# Varying an antibody Fv against a Bacteroidota attachment protein

The target was a Bacteroidota protein annotated as required for attachment to host cells, possibly one domain of it.

Target sequence: MKTEKKLGIWMDHSTANLMEFTSDPIDIKPIESAFNHDPKADASGGSENEMHNKEQHNEAGYYKKLGTIIKEYNEVVLFGPTNAKVELFNLLKADHAYAGIKFEIMPSDKMTDNQQHAFVRAHFSRNQL

Starting Fv: VH: QVQLQESGPGLVKPSETLSLTCTVSGFSVGDASWHWVRQAPGKGLEWLGVIYSDGDTDYNTPFTSRLTISVDTSKNQFSLKLSSVTAADTAVYYCARSDNGALDHWGQGTLVTVSS VL: EIVLTQSPDFQSVTPKEKVTITCRASQSIFKALHWYQQKPDQSPKLLIKHASTLHSGIPSRFSGSGSGTDFTLTINSLEAEDAATYYCQQLLTDYKTFGQGTKLEIK

Co-folded model of the target and the binder:
Amino acid sequence: MKTEKKLGIWMDHSTANLMEFTSDPIDIKPIESAFNHDPKADASGGSENEMHNKEQHNEAGYYKKLGTIIKEYNEVVLFGPTNAKVELFNLLKADHAYAGIKFEIMPSDKMTDNQQHAFVRAHFSRNQL
Amino acid sequence: QVQLQESGPGLVKPSETLSLTCTVSGFSVGDASWHWVRQAPGKGLEWLGVIYSDGDTDYNTPFTSRLTISVDTSKNQFSLKLSSVTAADTAVYYCARSDNGALDHWGQGTLVTVSS
Amino acid sequence: EIVLTQSPDFQSVTPKEKVTITCRASQSIFKALHWYQQKPDQSPKLLIKHASTLHSGIPSRFSGSGSGTDFTLTINSLEAEDAATYYCQQLLTDYKTFGQGTKLEIK
């Protein structure tokens, strides 16, 4: 039987926690995001327009990096408390490179790391019976 | 037991700022997402906006230039400010808690009338 | 962007009958839809979350179904206290949009 690659992502606008659901269904391997850098310390002398442009650039880079990782998977669940998951989904669904990936979008609130892992495990385990 | 209660002036003059506070008891305001919803007399529910546990906000499109939602963790409150009000802003205003997107706790609502 | 259209806008209903209210989304919202009840002069109350999960304390005569774009709220043996306005709400986007409401009145 061919093993499908499955990924859960808990995210907001600055942080994404990536949790790969492996071929061993009890193993969830968290992949911490390096996308969580805040450039505000270097923007201290900038105008409001310059700060706004840097934030937009950082968001585009953030979603692009997530997209690159997502390409490796067959099935992805996006969850989290903010609109970031929907923004990412809309960006990726417009790109033909992602047409073969099954996306699910789940609303959630703030979760501990353990709750995130439990969510991902429960989500993909329902589909493996 | 989680309880929410709206407070603020019931009458606001046109062009001024409508300001409301929601006091939360039985739950930490920092641990959830909080919403404002309003209902003009005889009309349906209108979602205004949300403040998330990280302090980020999203506002319904017609309100993006006039609405501010904020949190005061020391008082366990969140608040709404709506600037430049008109008679069209007359409504009952509700605060609500999100439970994974579901608004599972609501305040009793407070009527705000915009009138000279 | 996502518009929720409820049907019907109004229905006069008889106690003990089965009542069905629909909500249609302009694009797929998966199961990100909730149902609320609002009785006259009261705050809204959550009934159904995530399309089909009954909220704690809600009578079992209420049920929800659907996914994608078409959703249904069902009251299986209407009681007089169920006279209210019912709203669906989508949660897929940051705009937590409500449907326009469906008012049920007792005949």

All structures and binding changes here were computed, and none was checked by measurement. Numbering runs sequentially along each chain, without an antibody scheme, and binder residues are marked VH or VL.

The starting Fv sat across two kinds of surface. VL covered a hydrophobic patch formed by a target helix and strand, with VL Phe30 against Phe89 and Ile105, VL Leu92 against Val86 and Ile105, and VL Ala32 on Pro107. Nearby, VL Asp94 hydrogen-bonded to target Asn83 and lay close to the like charge of Glu87.

VH faced more polar target loops. VH Tyr52 rested on Pro81 and Thr82, VH Ser53 touched Lys110, and VH Ser98 and VH Asn100 hydrogen-bonded to Asp109. VH Asp54 and VH Asp99 each had an acidic target neighbour, Asp12 and Asp109 respectively.

## 1. VH Ser53 to Asp, VL Thr93 to Ile, VL Asp94 to Thr

Compared with the starting design, these three edits produced looser predicted binding. VH Ser53 had touched target Lys110, VL Thr93 had grazed Asn83 and Val86, and VL Asp94 had bonded to Asn83. The mutant could not be placed reliably on the target, so its contacts were unknown, and no single edit could be blamed.

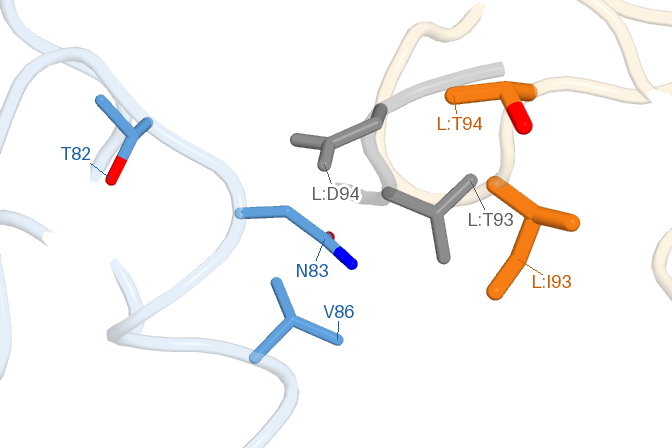
VL Thr93 to Ile and VL Asp94 to Thr are overlaid on the earlier pose, with old side chains gray, new ones orange, and target Thr82, Asn83 and Val86 blue. Throughout, dashed lines are the polar contacts of just the one model drawn; the discussion ignores those that don't recur across predictions.

## 2. VH Asp31 to Ser, VL Leu92 to Thr, VL Asp94 to Glu

Consider this combination, which greatly worsened modelled binding and left the pose uncertain. VH Asp31 had made no steady contact, whereas both VL positions belonged to the interface. Small, polar threonine may have covered target Val86 and Ile105 poorly, though the mutant did not isolate that edit.

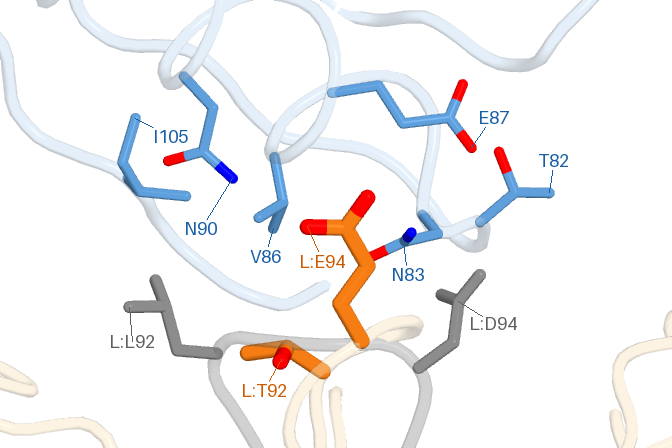
VL Leu92 to Thr and VL Asp94 to Glu are overlaid on the earlier pose near target Asn83, Val86, Glu87 and Ile105.

## 3. VL Phe30 to Tyr

The Fv bearing this edit was predicted to engage the target far less tightly than the working design, still the starting sequence. The original CDR-L1 ring had lain against target Phe89 and Ile105. Tyrosine adds only a hydroxyl, which perhaps lacked room or a hydrogen-bond partner, but there was no dependable pose to check.

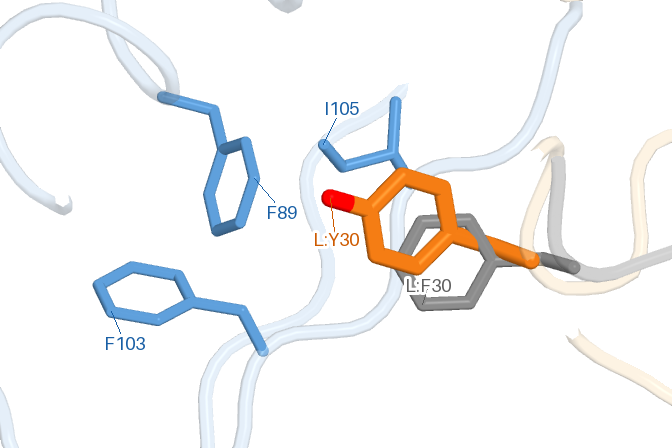
VL Phe30 to Tyr is shown with target Phe89, Phe103 and Ile105.

## 4. VL Leu92 to Lys

When lysine went into this CDR-L3 position, computed affinity fell steeply. Leucine had covered target Val86 and Ile105, and the mutant had no convincing placement. The likely cost was bringing a charge onto hydrocarbon side chains that could not replace its surrounding water.

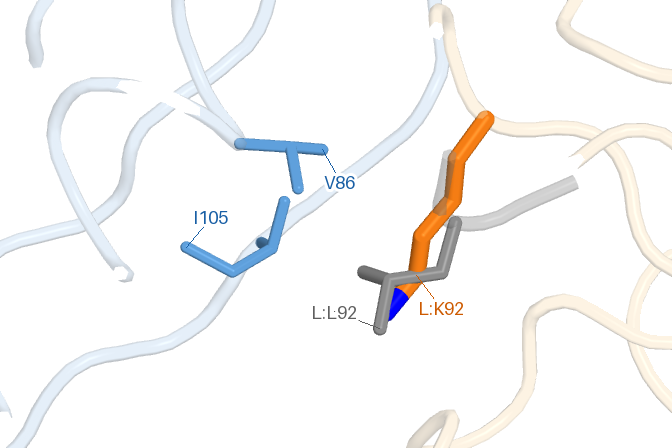
VL Leu92 to Lys is overlaid on the earlier pose beside target Val86 and Ile105.

## 5. VL Asp94 to Thr

On its own, this edit produced far tighter predicted binding, and the mutant became the working design. Threonine kept the hydrogen bonds to target Asn83 and added one to its backbone, while the charge conflict with Glu87 disappeared. Elsewhere, VH Asp54 gained a salt bridge to target Lys110, and VL Leu92 reached Pro107.

A better local fit, perhaps helped by reduced repulsion, seemed to settle both chains. The same edit had been in mutant 1, where its companions evidently outweighed it.

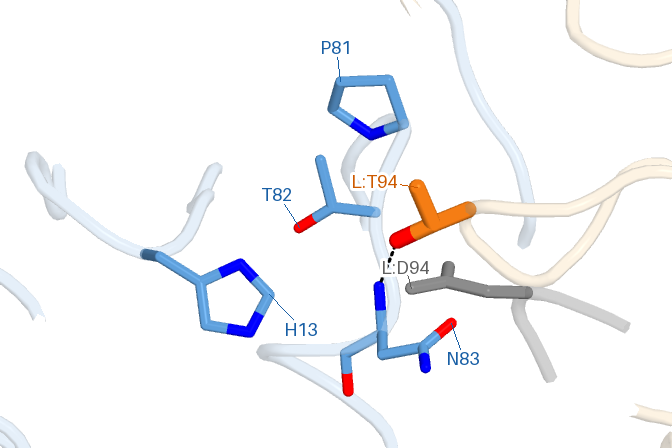
VL Asp94 to Thr is shown with target His13, Pro81, Thr82 and Asn83.

## 6. VH Asn100 to Ala

Next came this truncation in CDR-H3, which sharply worsened predicted binding. Alanine touched target Phe119 but lost the backbone hydrogen bond to Asp109. Other contacts shifted too: VH Tyr52 left target Pro81 for Asp109, and VH Asp54 stopped packing against Lys110. Asparagine may have held the loop in a shape that the new contacts could not make up for.

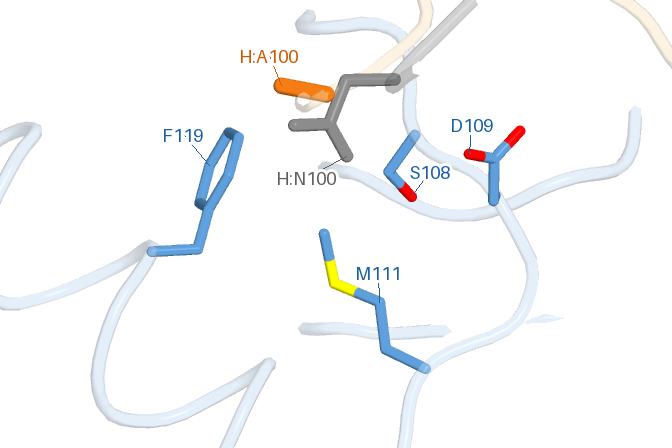
VH Asn100 to Ala is shown with target Ser108, Asp109, Met111 and Phe119.

## 7. VL Phe30 to Ile

The isoleucine mutant was modelled as engaging the target far less tightly than the working design. No trustworthy pose emerged, but hydrophobicity alone was apparently insufficient. A shorter, branched side chain probably could not span target Phe89 and Ile105 as the flat ring had.

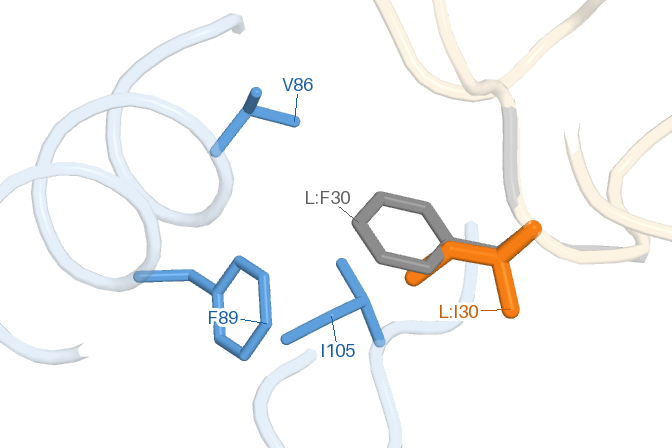
VL Phe30 to Ile is overlaid on the earlier pose beside target Val86, Phe89 and Ile105.

## 8. VH Asp56 to His

With histidine at this CDR-H2 position, expected affinity fell. In the working design, the aspartate had formed a salt bridge with target Lys110. Histidine made no lasting target contact, and VL Thr94 also lost its bond to the backbone of target Asn83. Either loss could have contributed.

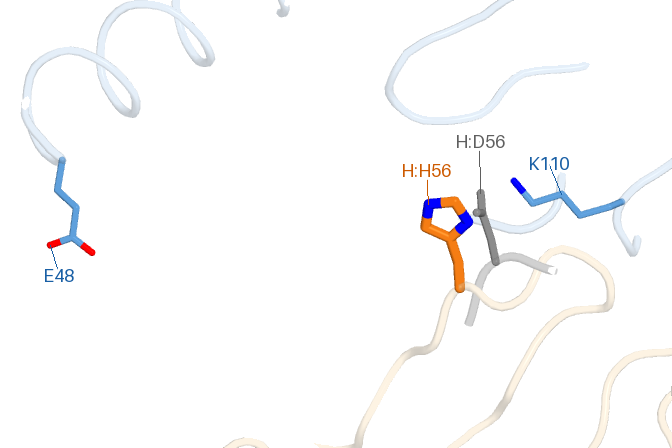
VH Asp56 to His is shown with target Glu48 and Lys110.

## 9. VL Phe30 to Arg

Compared with the working design, arginine here produced much looser computed binding, with no reliable pose. Its guanidinium group is flat, but it is also charged and strongly hydrated, presumably a poor substitute for a phenyl ring against target Phe89 and Ile105.

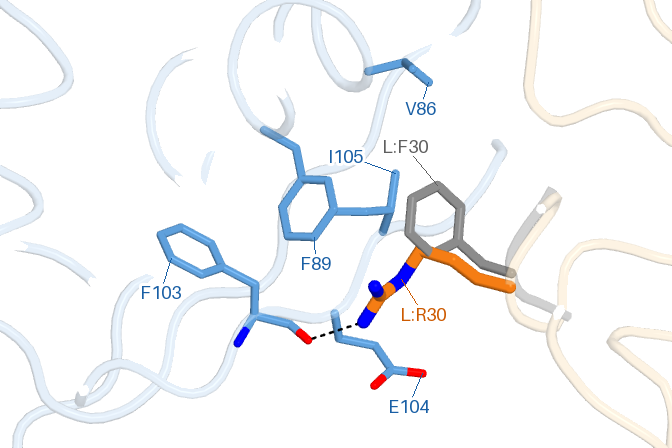
VL Phe30 to Arg is shown with target Val86, Phe89, Phe103, Glu104 and Ile105.

## 10. VH Tyr52 to Trp

Consider this larger ring in CDR-H2, which improved predicted binding and was carried forward alongside VL Thr94. Tyrosine had been lying against target Pro81 and Lys110, and tryptophan kept both while reaching Asp109. VH Asn100 also gained contact with target Ser108 and a bond to the Asp109 backbone, although VH Asp54 lost its packing against Lys110. The broader indole plausibly bridged the two target loops better.

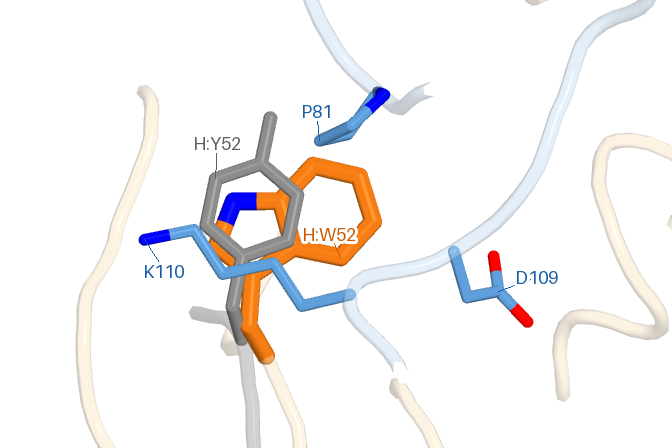
VH Tyr52 to Trp is shown with target Pro81, Asp109 and Lys110.

## 11. VH Trp52 to Glu

The Fv bearing glutamate here was predicted to bind less tightly than the working design. It touched target Lys110 and hydrogen-bonded to that residue's backbone, but gave up Pro81 and put a negative charge beside Asp109. The new bond apparently did not repay the repulsion and the lost aromatic surface.

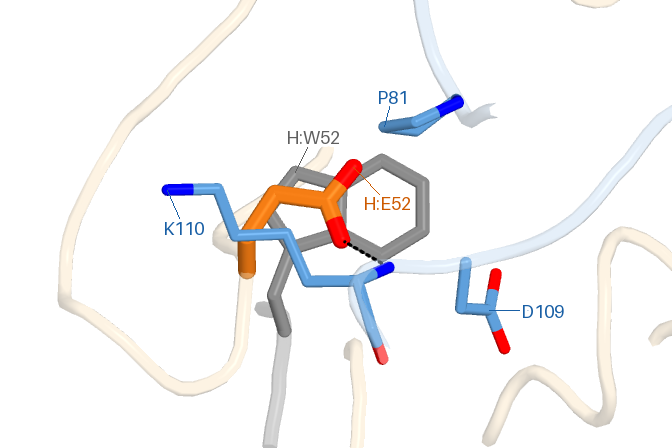
VH Trp52 to Glu is shown with target Pro81, Asp109 and Lys110.

## 12. VH Trp52 to Phe, VL Leu91 to Val, VL Thr94 to Glu

When these edits went in together, computed affinity rose, and all three entered the working design. VH Phe52 kept the same target partners as tryptophan. VL Val91 sat against target Pro107, which leucine had only brushed. VL Glu94 retained a bond to the backbone of target Asn83, lay against Thr82 and made a main-chain hydrogen bond with the Pro81 backbone.

In exchange, VL Leu92 lost packing against target Lys85 and Pro107, and VL Lys96 lost a bond to Pro81. No edit could take sole credit, but an acid was evidently acceptable at VL 94 in this setting, so charge removal may not have fully explained mutant 5.

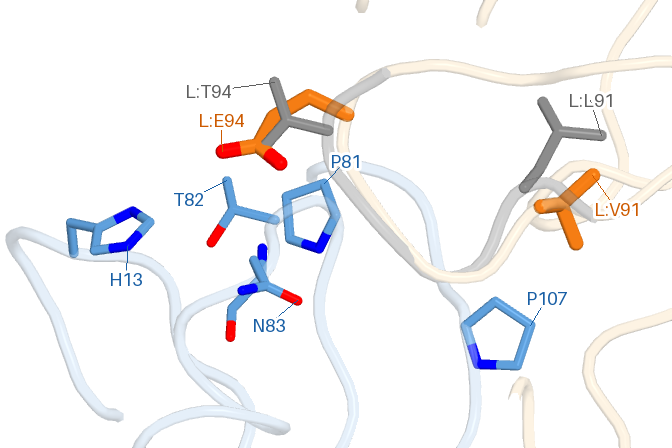
VL Leu91 to Val and VL Thr94 to Glu are shown with target His13, Pro81, Thr82, Asn83 and Pro107.

## 13. VH Phe52 to Tyr, VH Ser53 to Val, VL Leu92 to Val

These edits produced roughly equivalent predicted binding, and the working design stayed as it was. VH Tyr52 preserved the ring's contacts, while VH Val53 reached target Met111 where serine had only skimmed Lys110. VL Val92 kept the backbone bond to target Lys85 but lost Val86, and VL Lys96 regained its bond to Pro81. Gains and losses may have cancelled.

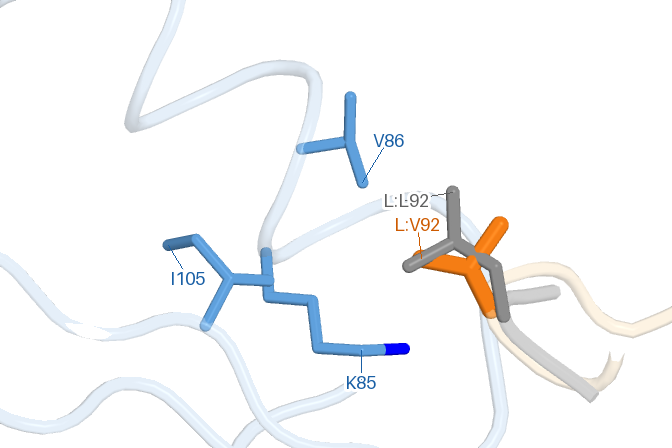
VL Leu92 to Val is shown with target Lys85, Val86 and Ile105.

## 14. VH Asn100 to Tyr

Take tyrosine in CDR-H3, which worsened modelled binding. Asparagine had touched target Ser108 and made two hydrogen bonds with Asp109. The ring instead lay against target Met111 and Phe119, while VL His50 picked up Met106 and Pro107. As with alanine, added nonpolar contact seemed a poor trade for bonding to target Asp109.

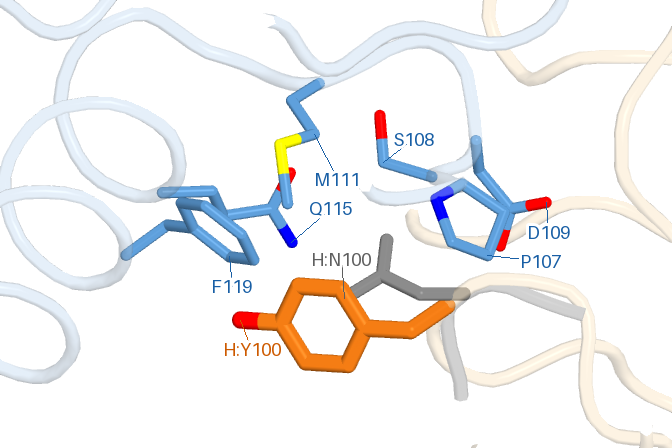
VH Asn100 to Tyr is shown with target Ser108, Asp109, Met111 and Phe119.

## 15. VH Asp56 to Gln

The glutamine mutant was expected to engage the target about as tightly as the working design, and it was not kept. Glutamine still lay against target Lys110, although the salt bridges from both this position and VH Asp54 were gone. Read beside the histidine mutant, this suggested that staying in contact with the lysine mattered more than pairing its charge.

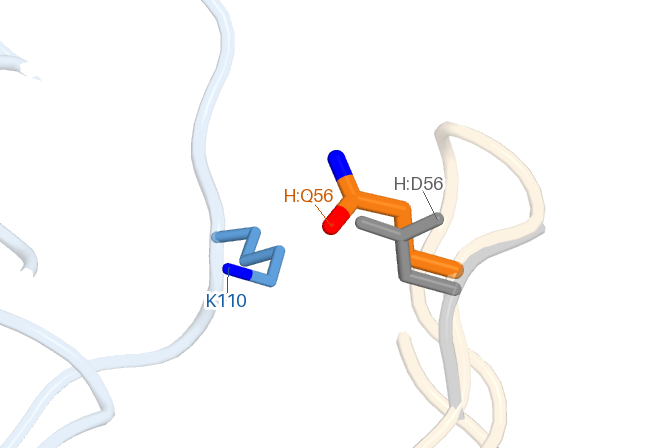
VH Asp56 to Gln is shown with target Lys110.

## The final design and what the target wants

Mutant 12 ranked best overall, with a confidently modelled interface and far better predicted binding than the start. Its net edits were VH Tyr52 to Phe, VL Leu91 to Val and VL Asp94 to Glu.

Final Fv: VH: QVQLQESGPGLVKPSETLSLTCTVSGFSVGDASWHWVRQAPGKGLEWLGVIFSDGDTDYNTPFTSRLTISVDTSKNQFSLKLSSVTAADTAVYYCARSDNGALDHWGQGTLVTVSS VL: EIVLTQSPDFQSVTPKEKVTITCRASQSIFKALHWYQQKPDQSPKLLIKHASTLHSGIPSRFSGSGSGTDFTLTINSLEAEDAATYYCQQVLTEYKTFGQGTKLEIK

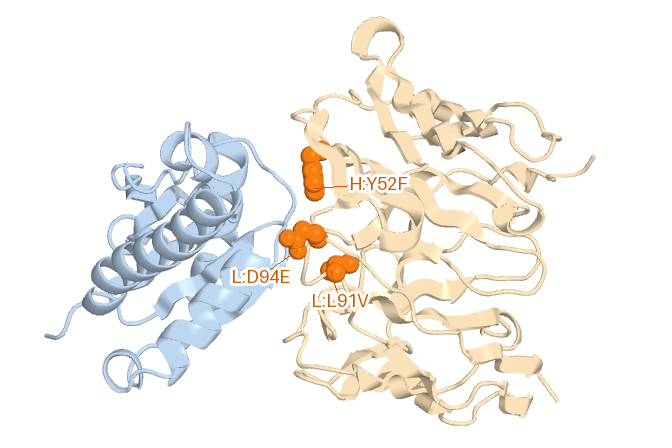
The final complex is shown with the target pale blue, the binder pale orange, and side chains that differ from the start as orange spheres.

On the target's hydrophobic patch, the predictions favored phenylalanine at VL 30 against Phe89 and Ile105, and an aliphatic residue at VL 92 near Val86. Valine at VL 91 suited Pro107, though it was only tried in combination. At VL 94, they favored hydrogen bonding to the target backbone from Pro81 to Asn83, supplied by threonine or, with accompanying edits, glutamate.

On the target's loops, they favored an aromatic ring at VH 52 spanning Pro81, Asp109 and Lys110, asparagine at VH 100 bonded to Asp109, and aspartate or glutamine at VH 56 touching Lys110. They argued against tyrosine, isoleucine or arginine at VL 30, lysine at VL 92, glutamate at VH 52, histidine at VH 56, and trading the hydrogen bonds of VH Asn100 for nonpolar contact.